# Side-chain changes in a minibinder against a Kitasatospora protein-disulfide isomerase

The target was a protein-disulfide isomerase from Kitasatospora, or possibly one domain of it.

Target sequence: MTEGSLPQLEFWCELQCPDCRTALDDVRALRERYGDALTISLRHFPLEKHKHAYAAAEAAEEAFAQGRGWPFVEAVLARVDELDKRGQQLLLEVAAQVGLDAEEVELALIDGRHTLVVDADQAEGKAIGVTGTPTYLVAGKRLDGGQSQQGLLERITELLEA

Starting minibinder: DERRERDRLLREIEEFFEEFLRLAREGKDKEAREALREVKEELGDRVSASRLIRRFREFLRERGLFGSPEEEKEARKIMRKFMEYVDKAYQ

Modelled complex:
Amino acid sequence: MTEGSLPQLEFWCELQCPDCRTALDDVRALRERYGDALTISLRHFPLEKHKHAYAAAEAAEEAFAQGRGWPFVEAVLARVDELDKRGQQLLLEVAAQVGLDAEEVELALIDGRHTLVVDADQAEGKAIGVTGTPTYLVAGKRLDGGQSQQGLLERITELLEA
Amino acid sequence: DERRERDRLLREIEEFFEEFLRLAREGKDKEAREALREVKEELGDRVSASRLIRRFREFLRERGLFGSPEEEKEARKIMRKFMEYVDKAYQ
Repeated sequence: MTEGSLPQLEFWCELQCPDCRTALDDVRALRERYGDALTISLRHFPLEKHKHAYAAAEAAEEAFAQGRGWPFVEAVLARVDELDKRGQQLLLEVAAQVGLDAEEVELALIDGRHTLVVDADQAEGKAIGVTGTPTYLVAGKRLDGGQSQQGLLERITELLEA
Repeated sequence: DERRERDRLLREIEEFFEEFLRLAREGKDKEAREALREVKEELGDRVSASRLIRRFREFLRERGLFGSPEEEKEARKIMRKFMEYVDKAYQ
């Protein structure tokens, strides 16, 4: 009998993207359904047209390093409409709100310590055909979140349990 | 000629980076902020805020400002000002 491990789910995400805010409902549903059996990895795909998306990705990596990555990602996306005008100020405010060391988040933005991770994610996303966010990768299949919202959670569940 | 225009723009950006660094080191914050606003007006939408910040960070790193604890402290102060002024200019 197999030990039963699920494929990893990659959530290709951009924190200045309102569709990624909507996608968090699906991410939460998957977490509720599978618990610790499912690993959901955030992969960065900052879009050039969104002027604060890259900095938000860097801040998110610092938040993951501090052990509060998903609370930070969810809080930033919940306030995504503010990000365009407030930029770094919002990112640091959210960092404090979710219990991060916000001074260390600011230093991470200043010294670019996470740039290599963000750039590597962006390059890999392009190589596998990611053209927008949200995009899911599970069991080798790429699912574009922006093209069909209906049934996407069911399709992901099918791939996870195949 | 599109290449010549691009090369001229890149030289202008680097000249601005040198001016900004000098002004920031001299504590001339108003002048540094104005210089950045002026270059943003010339750049328009051709260079995003994120790209400008990353280029300036590389500019500082290439000049050794992240090399020692003392230099890193100065670089962080300058980067903080640069990022703040970029945010305001790109609003």

All structures, and every verdict on whether a change strengthened, weakened or maintained binding, were computed rather than measured.

## Ala49Leu and Arg55Lys

The first candidate, Ala49Leu with Arg55Lys, was expected to enhance affinity greatly and became the working design. In the binder's third helix, Ala49 had only grazed target Lys51, whereas leucine packed against both that lysine and His52. Position 55 made no lasting contact with either side chain. The larger nonpolar surface of leucine was the likelier cause, although the changes were not separated.

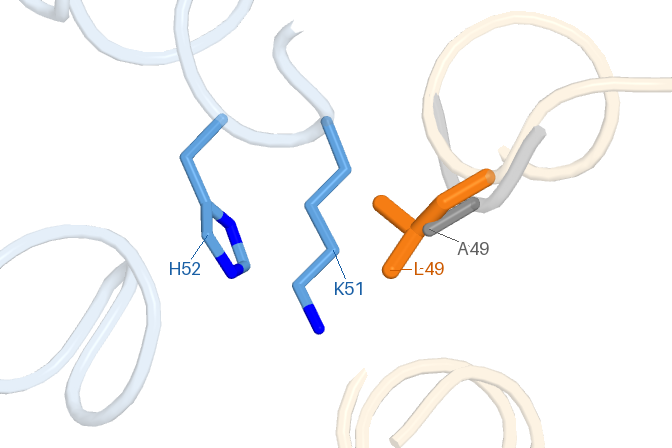
Ala49Leu beside target Lys51 and His52, with the old side chain gray, the new one orange and target residues blue. These views use one predicted model apiece and draw its polar contacts as dashes; only those that persist from model to model count as bonds in the text.

## Asp87Asn and Tyr90Leu

Asp87Asn and Tyr90Leu, both in the fourth helix, were expected to reduce affinity sharply and were discarded. Asp87 had hydrogen-bonded to target His52, which the neutral asparagine scarcely reached. Leu90 packed against target Lys51 more than tyrosine had, but this apparently did not compensate.

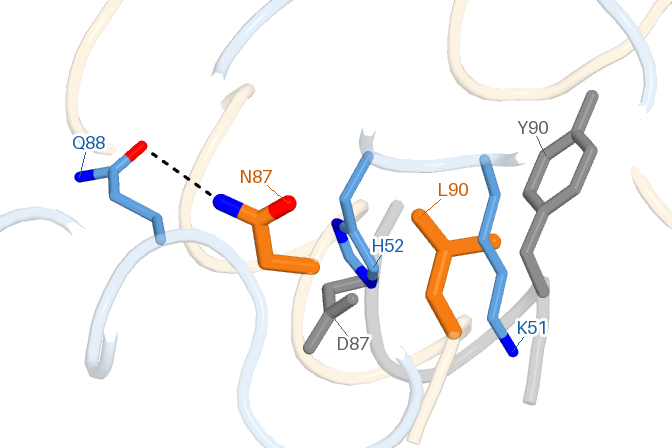
Asp87Asn and Tyr90Leu near target Lys51, His52 and Gln88.

## Arg61Asn and Arg76Ala

A large reduction in affinity was expected from Arg61Asn with Arg76Ala, so neither was kept. In the third helix, Arg61 had hydrogen-bonded to the backbone of target Asp111, and the shorter asparagine lost contact. In the fourth, Arg76 had lain against target Leu107 and Ile110, while alanine retained only Ile110. Both positions seemed to need arginine's reach.

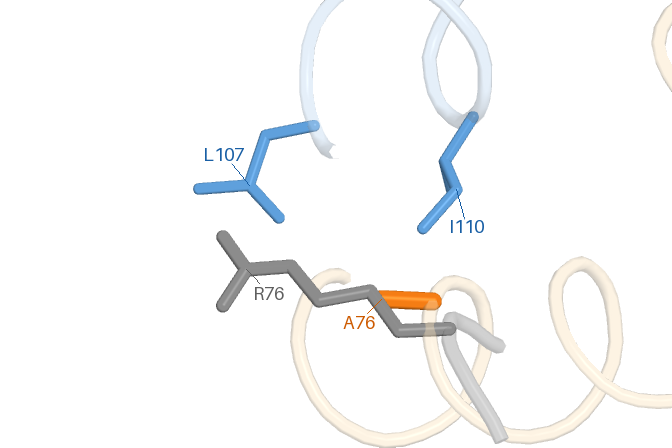
Arg76Ala beside target Leu107 and Ile110.

## Arg54Lys, Arg57Gln, Arg80Pro and Gln91Thr

Together, Arg54Lys, Arg57Gln, Arg80Pro and Gln91Thr were expected to reduce affinity substantially and were set aside. In the third helix, Gln57 preserved arginine's hydrogen bonds to the backbone of target Leu109 and Ile110 but, being uncharged, lost the salt bridge to Glu58. Pro80 gave up a salt bridge to target Glu106 and most packing on Glu106 and Ile110, and may have distorted the fourth helix. Lys54 left target Tyr54 for Thr115 and a salt bridge with Asp119, while the terminal residue remained marginal. New packing elsewhere did not appear to offset the losses.

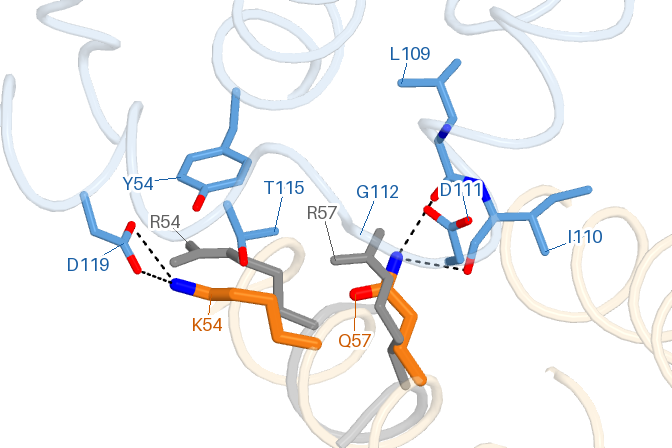
Arg57Gln and Arg54Lys among target Tyr54, Leu109, Ile110, Thr115 and Asp119.

## Leu49Met, Arg51His, Arg57Gly and Arg80Lys

The candidate carrying Leu49Met, Arg51His, Arg57Gly and Arg80Lys was expected to reduce affinity severely and was dropped. It could not be placed reliably on the target, so its contacts were unknown. Glycine removed the side chain that had bridged to target Glu58 and tends to destabilize helices, making it a plausible but unproven cause.

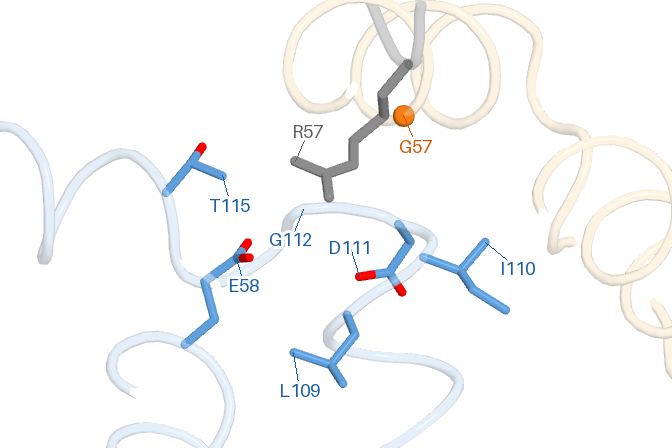
Arg57Gly near target Glu58, Leu109 and Ile110.

## Arg37Lys and Asp87Glu

Arg37Lys with Asp87Glu was expected to enhance affinity, and both entered the working design. Position 37, in the second helix, stayed clear of the target. Glu87 exchanged aspartate's hydrogen bond to target His52 for packing against that residue and a hydrogen bond to the backbone of Gln88. Binder Ser50 also gained packing on target Tyr54. An extra methylene probably let the acid reach further while retaining the charge that asparagine had lacked.

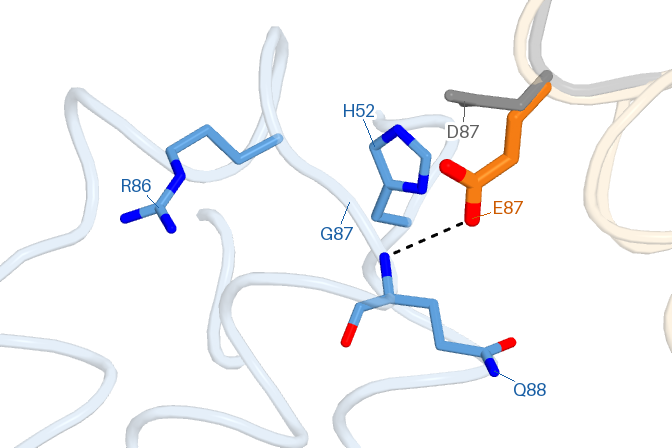
Asp87Glu beside target His52 and Gln88.

## Ile13Val, Glu38Arg, Arg51Glu and Glu72Leu

Reduced affinity was expected for Ile13Val, Glu38Arg, Arg51Glu and Glu72Leu, which were not adopted. Of these binder positions, only 51, in the third helix, had engaged the target, through a salt bridge to Glu48. Reversing its charge removed that bridge and may have introduced repulsion. Binder Arg80 also lost its packing on target Glu106.

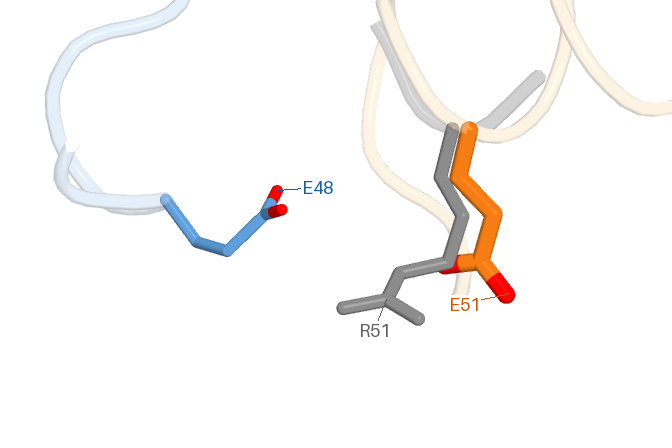
Arg51Glu near target Glu48.

## Arg57Asn, Arg61Gln, Arg76Ala and Met83Asn

Combining Arg57Asn, Arg61Gln, Arg76Ala and Met83Asn was expected to reduce affinity drastically, and the working design stood. No dependable binding mode emerged. All four original side chains had contacted the target stretch from Leu107 to Gly112, with Met83 packing from the fourth helix onto Leu109 and Ile110. Shorter, mostly polar replacements presumably covered this greasy patch poorly.

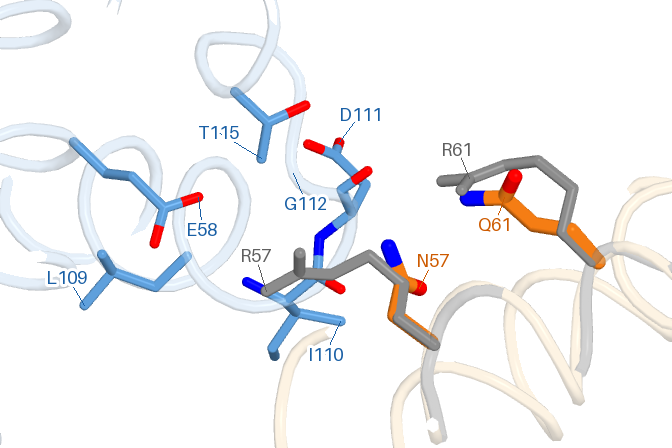
Arg57Asn and Arg61Gln, overlaid on the earlier design's pose, near target Glu58, Ile110 and Asp111.

## Arg61His, Phe66Asn, Arg76Trp and Arg80Trp

Arg61His, Phe66Asn, Arg76Trp and Arg80Trp were expected to reduce affinity heavily and were abandoned. The candidate's position on the target was uncertain. Arg76 and Arg80 had both packed on target Ile110, yet large aromatic residues did not substitute in this combination, perhaps because rigid rings fitted poorly and could not form a salt bridge to Glu106. The contacts of Arg61 and the loop residue Phe66 with target Asp111 were also at stake.

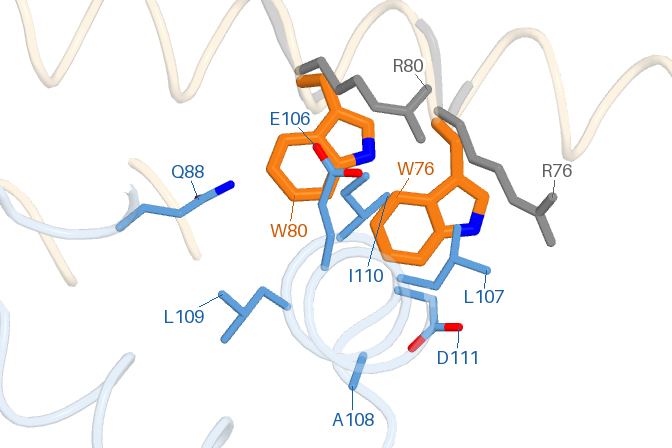
Arg76Trp and Arg80Trp, overlaid on the earlier design's pose, near target Glu106, Leu107 and Ile110.

## Phe66Leu and Gly67Ser

Phe66Leu and Gly67Ser, in the loop before the fourth helix, were expected to leave affinity essentially unchanged, and the working design was retained. Leucine lost phenylalanine's packing on target Asp111, position 67 remained out of contact, and binder Arg51 lost its bridge to target Glu48. Neither lost contact appeared essential.

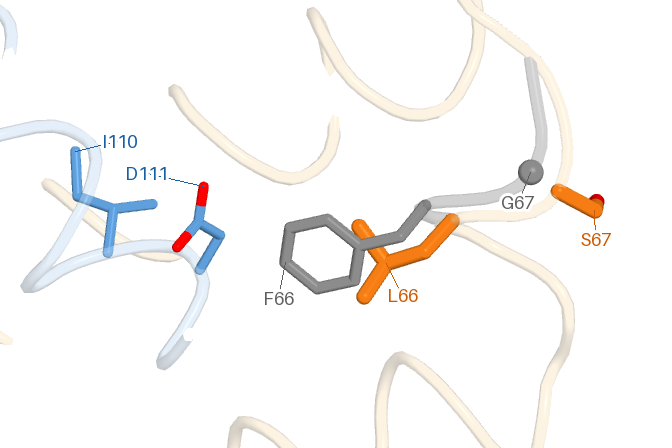
Phe66Leu and Gly67Ser near target Ile110 and Asp111.

## Arg57Tyr and Glu87Arg

For Arg57Tyr with Glu87Arg, a steep reduction in affinity was expected, and the pair was rejected. No convincing complex was predicted. Tyrosine could not reproduce the salt bridge to target Glu58, and Arg87 reversed the charge beside target His52. Either could have been responsible.

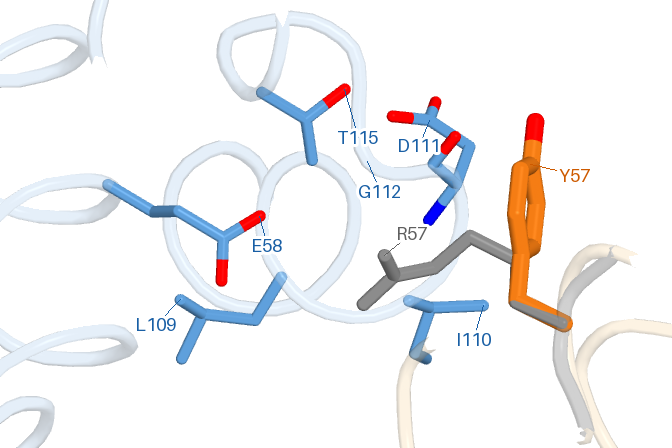
Arg57Tyr, overlaid on the earlier design's pose, near target Glu58, Leu109 and Ile110.

## Ser48Ala and Arg57Leu

Ser48Ala with Arg57Leu was expected to reduce affinity considerably and went no further. Alanine lacked the hydroxyl of the loop serine and lost its hydrogen bond to target Glu48. The binder shifted to a different pose, with Leu57 against target Leu116 and Val117, suggesting that arginine's polar contacts had helped fix the original orientation.

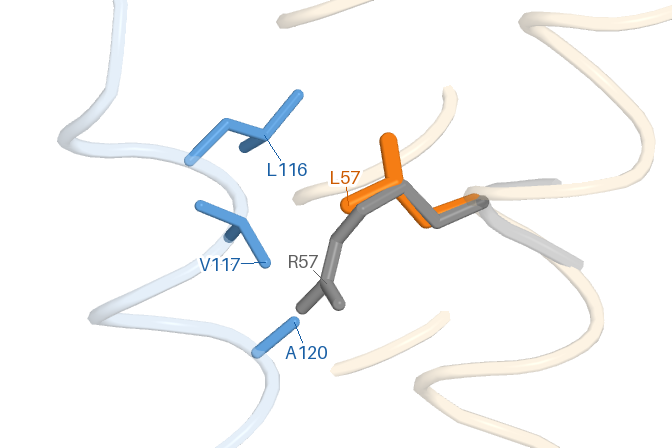
Arg57Leu, with the old binder overlaid on the new pose, beside target Leu116, Val117 and Ala120.

## Met83Gln and Tyr90Leu

Met83Gln and Tyr90Leu were expected to reduce affinity by a wide margin and were left out. No trustworthy pose was found. Glutamine is about as long as methionine, but its polar amide probably suited target Leu109 and Ile110 poorly. Tyr90, whose backbone had hydrogen-bonded to target Lys51, may also have mattered, since both candidates replacing it fared badly.

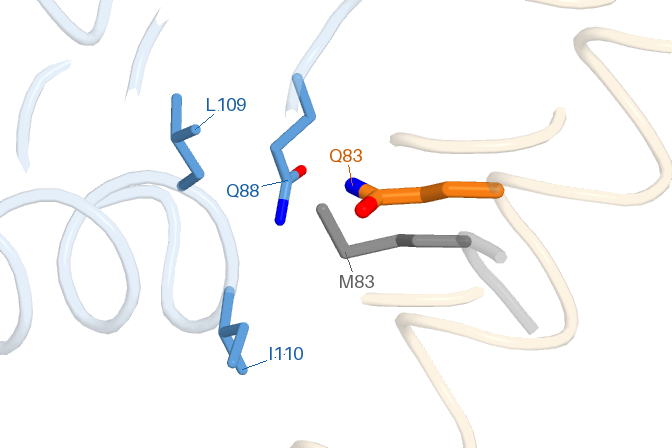
Met83Gln near target Gln88, Leu109 and Ile110.

## Arg57Tyr and Glu87Trp

Pairing Arg57Tyr with Glu87Trp was expected to reduce affinity greatly, and the working design remained in place. The binding mode was again unresolved. A neutral, bulky residue facing target His52 did not rescue Tyr57, consistent with a need for arginine beside target Glu58, though tryptophan may have added its own penalty.

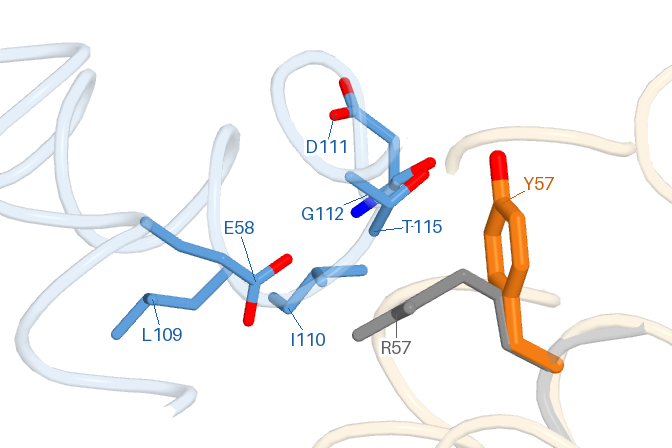
Arg57Tyr, superimposed on the earlier design's pose, beside target Glu58, Ile110 and Gly112.

## Asp1Ser, Asp7Glu, Leu43Ile and Phe66Leu

Asp1Ser, Asp7Glu, Leu43Ile and Phe66Leu were expected to enhance affinity and were carried forward. The first three lay outside the interface, and Leu66 merely brushed target Ile110 and Asp111, where phenylalanine had packed on Asp111. Binder Arg54 gained a salt bridge to target Asp119, but the changed residues' own contacts did not explain the improvement.

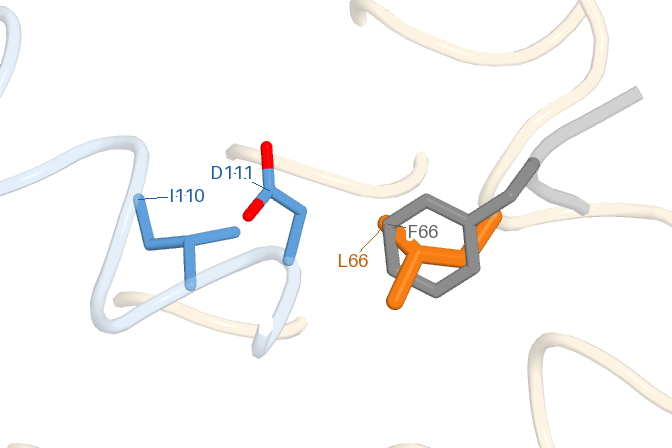
Phe66Leu beside target Ile110 and Asp111.

## The resulting design

This last working design was the best overall, with a confidently modelled interface and much higher predicted affinity than the start. It carried Asp1Ser, Asp7Glu, Arg37Lys, Leu43Ile, Ala49Leu, Arg55Lys, Phe66Leu and Asp87Glu.

Final sequence: SERRERERLLREIEEFFEEFLRLAREGKDKEAREALKEVKEEIGDRVSLSRLIRKFREFLRERGLLGSPEEEKEARKIMRKFMEYVEKAYQ

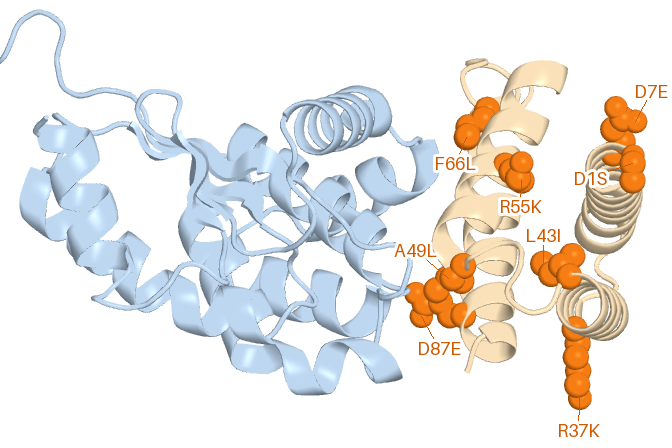
The final complex, with the target pale blue, the binder pale orange and side chains differing from the start as orange spheres.

## What the target favored

The predictions favored long side chains around target Ile110. Binder Arg57 paired with target Glu58 and hydrogen-bonded to the backbone of Leu109 and Ile110, and every candidate replacing it fared much worse, although it was never changed alone. Binder Arg61, Arg76 and Arg80 added reach and charge, while Met79 and Met83 supplied nonpolar packing.

Around target Lys51 and His52, the predictions favored leucine at binder position 49, glutamate at 87 and retention of Tyr90. Binder Ser48 and Arg51 complemented target Glu48, and Arg54 met target Tyr54 and Asp119. They argued against shortening the central arginines or making them aromatic, placing amides at 83, reversing the charge at 51 or 87, and putting proline or glycine at helical contact positions.